Engineer: The surface our nanobody covers is a patch of helices and loops on the anti-sigma F factor antagonist from an Acholeplasmataceae bacterium.

The target is: MTLKVEMFIKRHILYTRLMGELDQNSVENLRIRISELIDKYQIRHLVLNFEKLDFMDSSGVGFIIGRYKRIRQDNGEVILCSLNDNIRRIVMLSGLAKICVIKMDEDEVNKYLGVV

The starting binder is: QVQLVESGGGMVQPGGSLRLSCAASGFTSNVIFMSWVRRAPGKGPEWVSTILAGNGYTSYADSVKGRFTISRDNAKNTLYLQMNSLKPEDTALYYCATLYYESKRIRIHWGQGTQVTVSS

Analyst: Every structure here is computed rather than measured, as is every verdict on binding. Numbering runs sequentially along each chain, without an antibody scheme.

Engineer: Binder Asn55, in CDR2, grazes target Gly62. Would binding be better or worse after Asn55Glu?

Analyst: Neither, it is predicted to be similar. Glutamate only brushes target Ser58 and Ser59, suggesting a peripheral position. The start remains our working design.

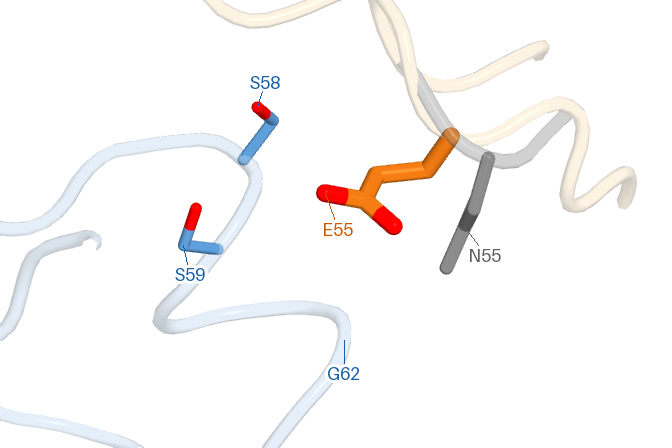
Asn55Glu, with the old side chain gray, the new one orange, and target Ser58, Ser59 and Gly62 blue. Throughout, dashed lines are the polar contacts of just the one model drawn; the text follows the consensus of the predictions, so the two can differ.

Engineer: Leu99, in CDR3, rests against target Ile90. Characterise the outcome of Leu99Asn.

Analyst: Impaired binding is predicted, and no reliable pose emerges. A polar amide probably suits this greasy patch poorly.

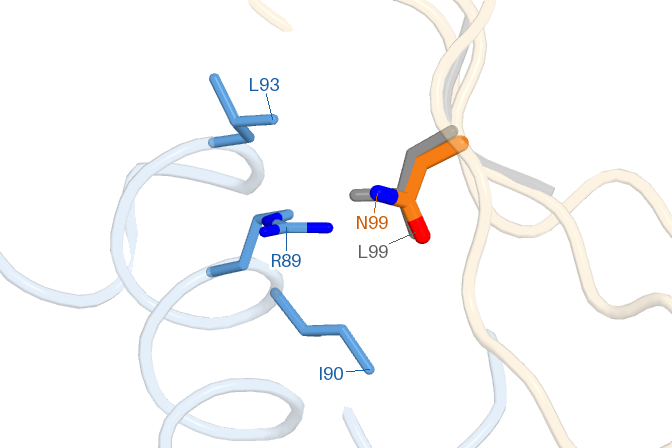
Leu99Asn beside target Arg89, Ile90 and Leu93.

Engineer: Phe33, in CDR1, contacts target Ile90, Leu93 and Ser94, while CDR2's Tyr57 meets target Ile65. Would Phe33Tyr+Tyr57Glu be an upgrade?

Analyst: No, a predicted downgrade, with an uncertain pose. Burying a hydroxyl at position 33 might be costly, but either mutation could be responsible.

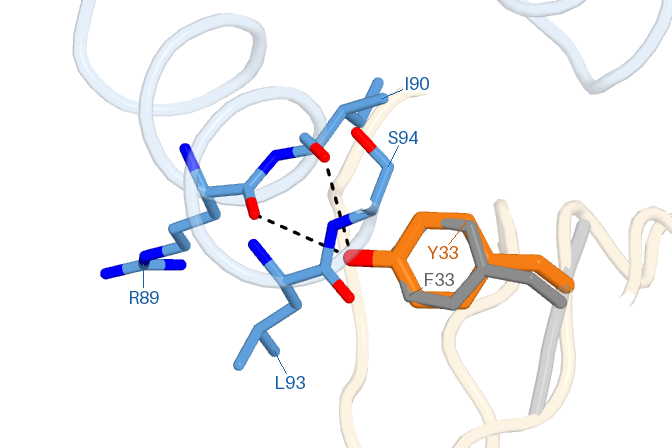
Phe33Tyr beside target Arg89, Ile90, Leu93 and Ser94.

Engineer: Tyr57 lies against target Ile65, and CDR3's Ile106 against target Asn86 and Ile90. Better or worse after Tyr57Glu+Ile106Val?

Analyst: Far better, by prediction, and this mutant becomes the working design. Val106 nestles against target Asn86, Arg89 and Ile90, its backbone hydrogen-bonding to the first two. Glu57 merely skims the target, and binder Asp62 loses its salt bridge to target Lys98. The smaller valine may let CDR3 settle closer, though neither mutation can be credited alone.

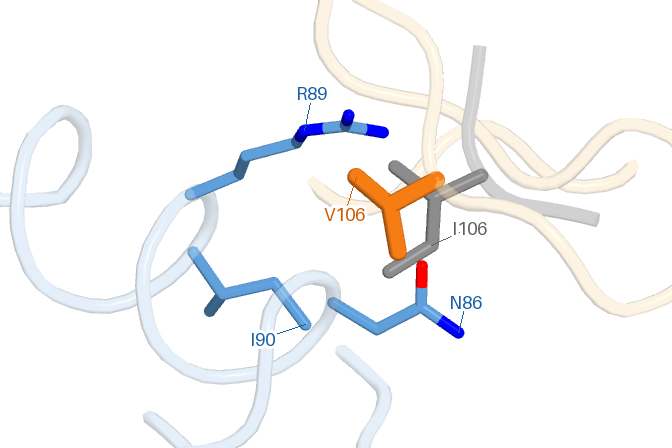
Ile106Val beside target Asn86, Arg89 and Ile90.

Engineer: Ala53, in CDR2, just reaches target Ser58. How would you characterise Ala53Asn?

Analyst: Improved binding in the model, so it is carried forward. The backbone hydrogen bond to target Ser58 shifts from binder Gly54 to Asn53, perhaps reflecting a more favorable loop shape.

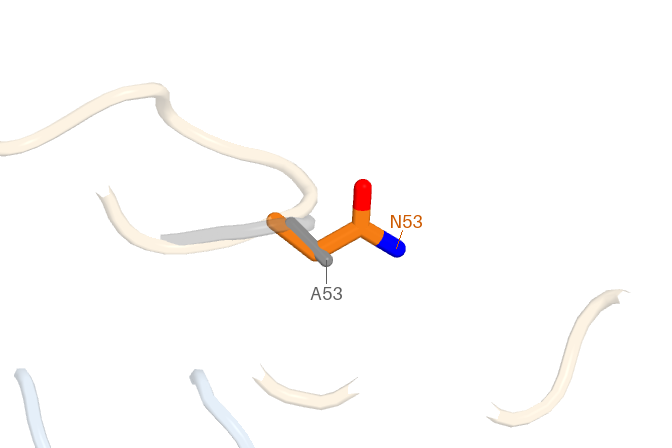
Ala53Asn, with no target residue near enough to draw.

Engineer: Suppose someone swaps in Phe33Leu, replacing the ring against target Ile90, Leu93 and Ser94. An upgrade?

Analyst: Yes, a predicted upgrade, and it joins the working design. Leucine keeps target Leu93 and Ser94 but gives up Ile90. A trimmer hydrophobic side chain seems to fit more comfortably.

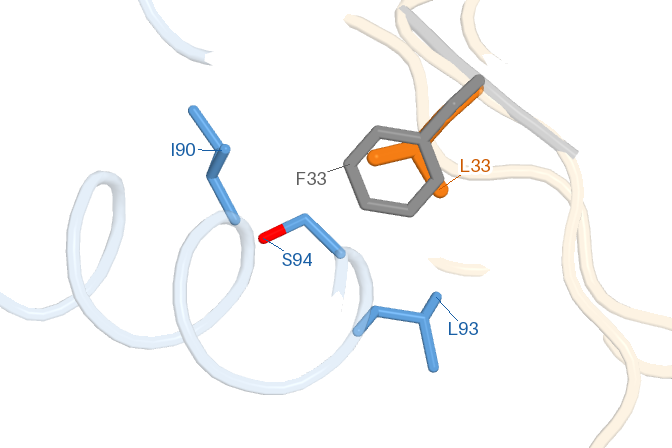
Phe33Leu beside target Ile90, Leu93 and Ser94.

Engineer: CDR3's Tyr101 leans on target Phe55 and hydrogen-bonds to the target's Met56 backbone. Val106 meets target Asn86, Arg89 and Ile90. Better or worse after Tyr101Val+Val106Tyr?

Analyst: Far worse, the prediction says. Tyr106 takes over the bond to target Met56, but position 106 loses both backbone hydrogen bonds. Moving the ring plausibly unseats the loop.

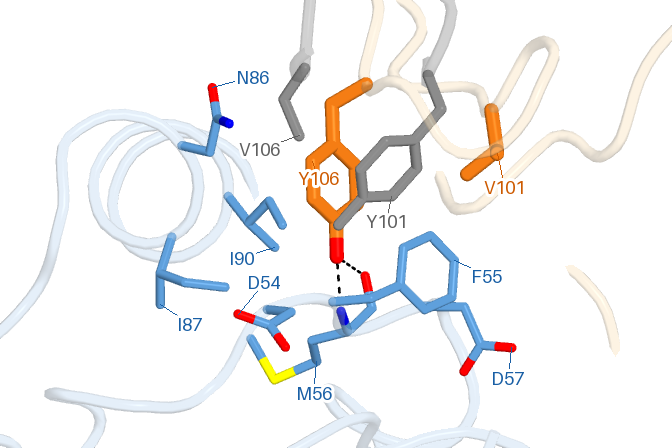
Tyr101Val+Val106Tyr beside target Phe55, Met56, Asn86 and Ile90.

Engineer: CDR1's Ile32 contacts target Asp57, Ser58 and Ile90. CDR2's Thr50 touches target Ser94 and hydrogen-bonds to the target's Leu93 backbone. Characterise Ile32Leu+Thr50Ile.

Analyst: Severely impaired binding is expected. Leu32 loses target Ser58, and Ile50 has no hydroxyl for that bond. The missing bond is a plausible cause, although the two effects are not separated.

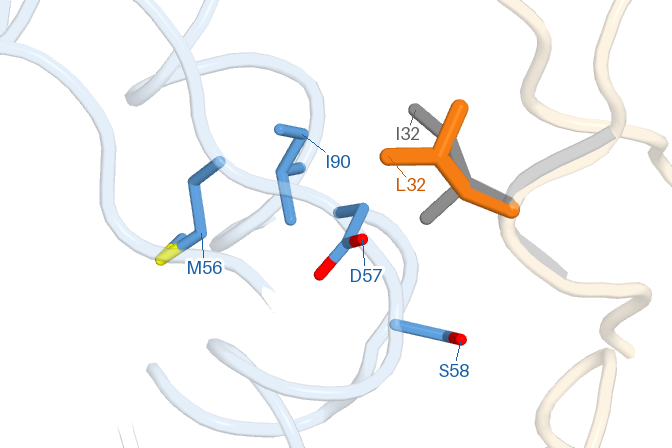
Ile32Leu beside target Met56, Asp57, Ser58 and Ile90.

Engineer: Leu99 now sits against target Arg89, Ile90 and Leu93. Would Leu99Asp be an upgrade?

Analyst: No, a large predicted downgrade, without a dependable pose. Burying a charge beside hydrophobic residues probably costs more than the nearby arginine can repay.

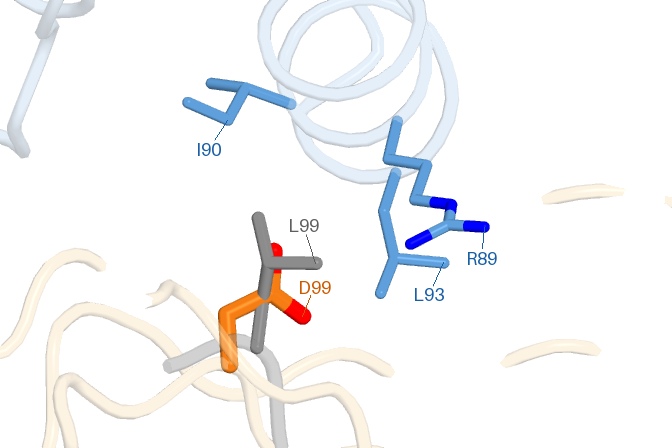
Leu99Asp laid onto the working design's pose, beside target Arg89, Ile90 and Leu93.

Engineer: Binder Ser59, in CDR2, hydrogen-bonds to the target's Ser94 backbone, and the backbone of CDR3's Lys104 bonds to target Asn86. Better or worse after Ser59Asp+Lys104Arg?

Analyst: Much worse, as modelled. Arg104 keeps its bond and adds a salt bridge to target Glu21, while Asp59 loses its bond. Charged aspartate cannot donate a hydrogen bond as serine does, which may matter, but the blame cannot be divided.

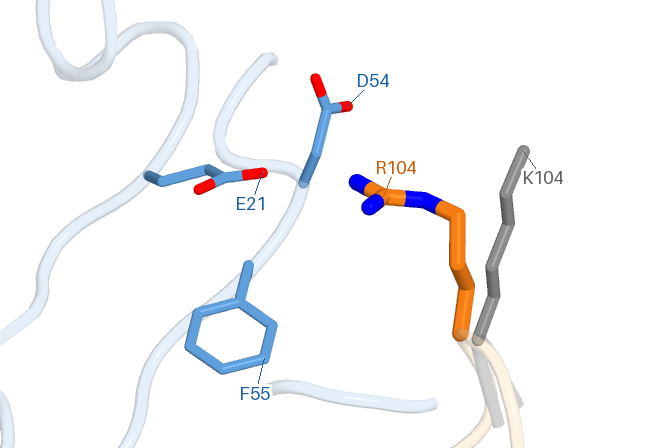
Lys104Arg beside target Glu21, Asp54 and Phe55.

Engineer: Characterise Leu99Ala, which shortens the side chain touching target Arg89, Ile90 and Leu93.

Analyst: Improved binding is predicted, and the working design takes it. Alanine hardly reaches target Leu93, but binder Ala97 now touches that residue, and Thr50 gains a hydrogen bond to the target's Ser94 backbone. Apparently a small nonpolar residue lets its neighbours close in without burying a polar group.

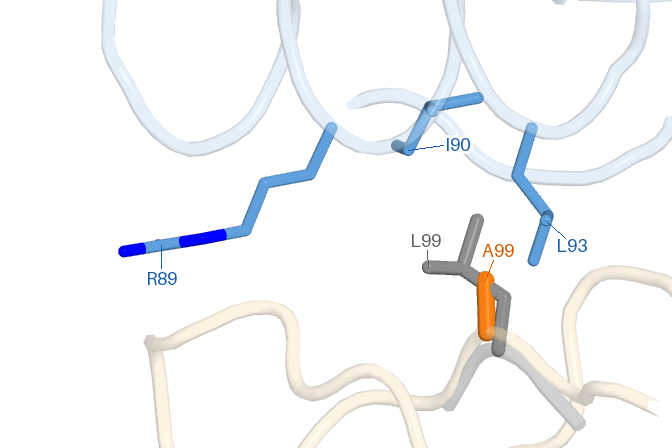
Leu99Ala beside target Arg89, Ile90 and Leu93.

Engineer: Val106 still holds target Asn86, Arg89 and Ile90. Is Val106Tyr alone an upgrade?

Analyst: No, a computed downgrade. Tyrosine reaches target Phe55, Met56 and Ile87, but valine's backbone bonds disappear, as does binder Tyr101's bond to target Met56. The two tyrosines may compete for one site.

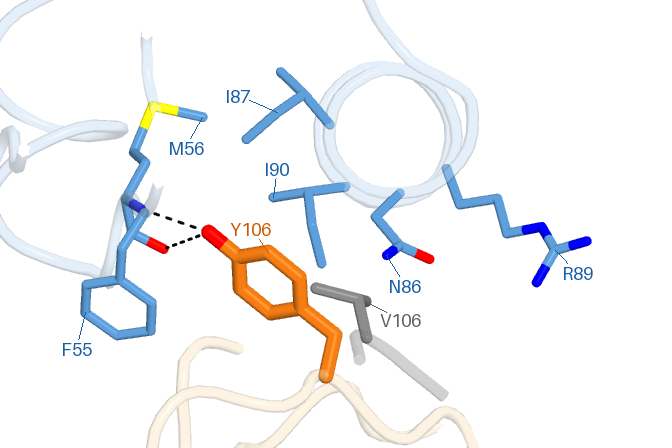
Val106Tyr beside target Phe55, Met56, Asn86, Ile87, Arg89 and Ile90.

Engineer: Leu33 presses on target Leu93 and Ser94. Better or worse after Leu33Ser?

Analyst: Far worse in the prediction. Serine scarcely reaches either, and binder Thr50 loses its bond to target Ser94. This position seems to need some hydrophobic bulk.

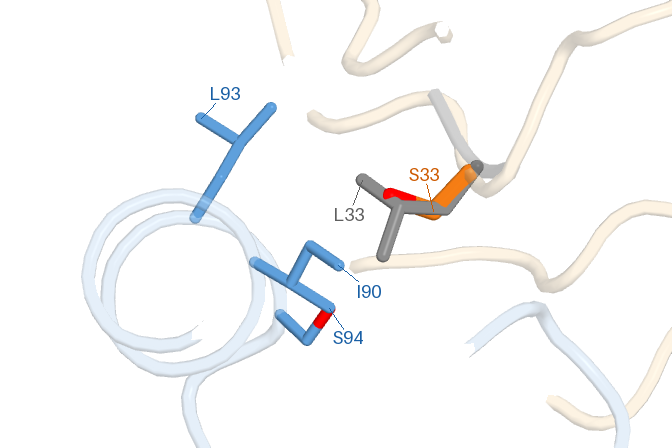
Leu33Ser beside target Ile90, Leu93 and Ser94.

Engineer: Asn53 bonds through its backbone to target Ser58. Characterise Asn53Thr.

Analyst: Essentially unchanged binding is expected, so Asn53 stays. The bond returns to binder Gly54, which probably compensates.

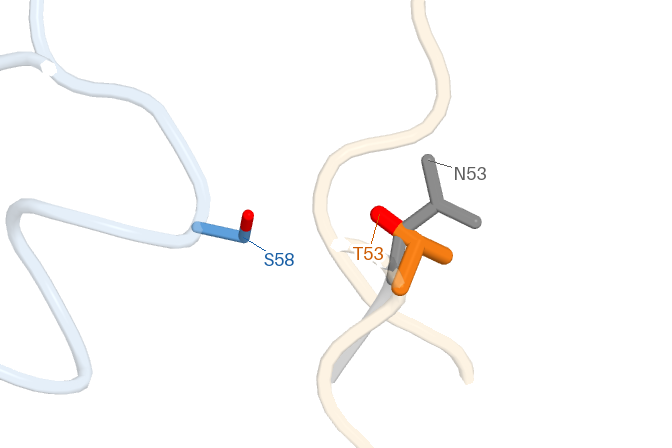
Asn53Thr beside target Ser58.

Engineer: CDR2's Leu52 rests on target Val61. Would swapping in Leu52Phe be an upgrade?

Analyst: No, a steep predicted downgrade. The ring adds contact with target Ser94, but binder Thr50 loses its bond there, Ile32 leaves target Ser58, and Glu57 leaves target Ile65. The extra bulk likely displaces its neighbours.

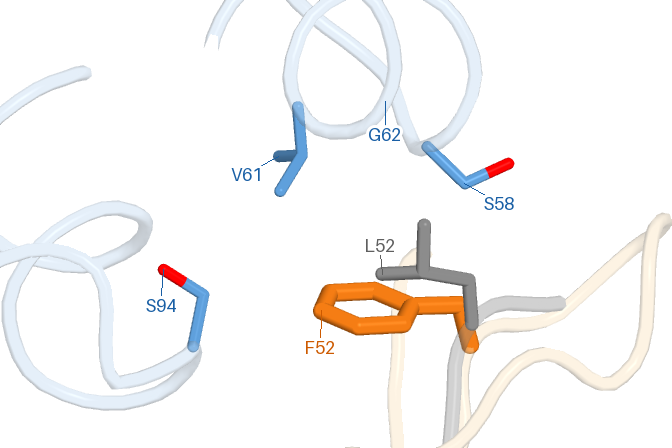
Leu52Phe beside target Ser58, Val61, Gly62 and Ser94.

Engineer: CDR3's Thr98 grazes target Leu93. Better or worse after Thr98Val?

Analyst: Neither, modelled binding is similar, and Thr98 stays. The similarly shaped valine makes the same faint contact, so the hydroxyl seems unimportant.

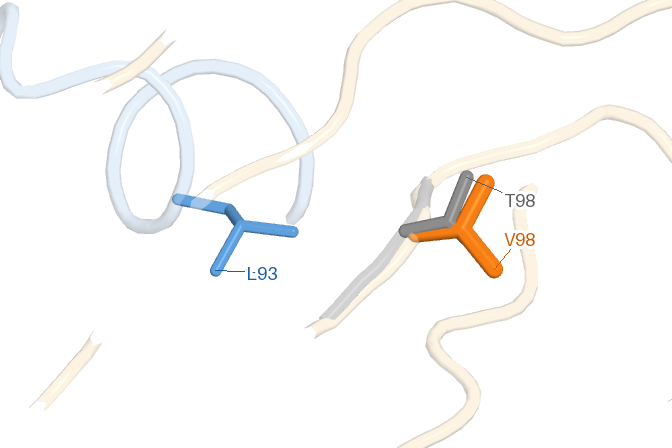
Thr98Val beside target Leu93.

Engineer: Binder Ser59 now only brushes target Ser94. Characterise Ser59Thr.

Analyst: Predicted binding is about unchanged, so serine remains. Threonine skims target Ile65 and Ser94, its extra methyl apparently tolerated.

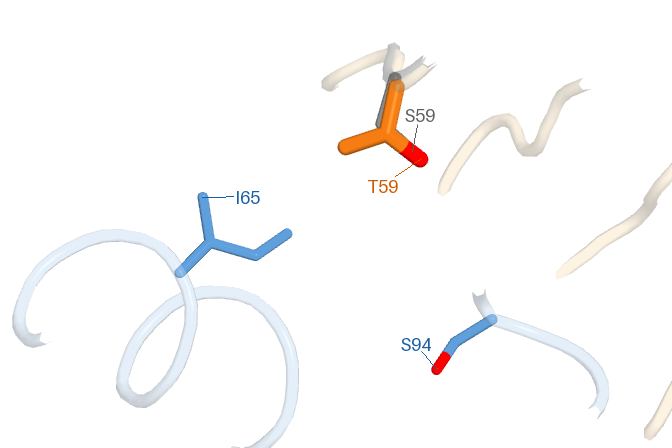
Ser59Thr beside target Ile65 and Ser94.

Engineer: Which mutant comes out best overall?

Analyst: Phe33Leu+Ala53Asn+Tyr57Glu+Leu99Ala+Ile106Val, which is predicted to bind far better than the start and has a confidently modelled interface.

Its sequence is: QVQLVESGGGMVQPGGSLRLSCAASGFTSNVILMSWVRRAPGKGPEWVSTILNGNGETSYADSVKGRFTISRDNAKNTLYLQMNSLKPEDTALYYCATAYYESKRVRIHWGQGTQVTVSS

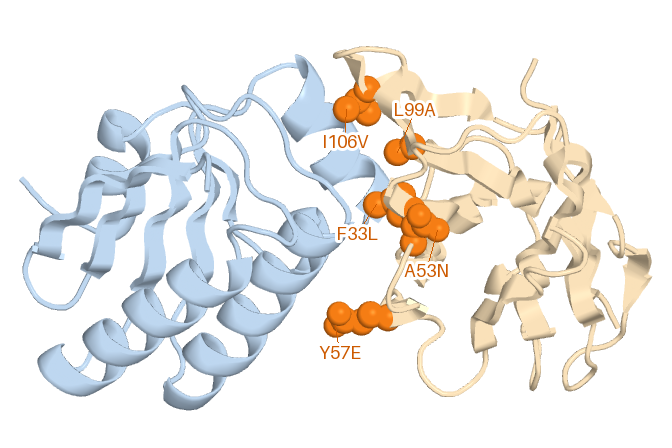
The whole final complex, with the target pale blue, the binder pale orange, and side chains that differ from the start as orange spheres.

Engineer: What does this target want from a binder?

Analyst: The predictions favor snug, mostly nonpolar cover around target Ile90, Leu93 and Ser94. On the binder, that means leucine at 33 and alanine at 99, supported by Ile32, Ile108 and framework Trp110. Binder Ser35, Trp47 and Thr50 supply hydrogen bonds to the target's Leu93 backbone.

Around that core, they favor Leu52 on target Val61, Tyr101 on target Phe55 and Met56, asparagine or threonine at binder position 53, and a compact Val106 whose backbone reaches target Asn86 and Arg89. Glu57 forms a salt bridge with target Lys69 in the final model, though its own contribution is unknown.

They disfavor asparagine or aspartate at binder position 99, serine at 33, and aromatic rings at 52 or 106. An added contact is not expected to help when it disrupts the packing and backbone bonds around it.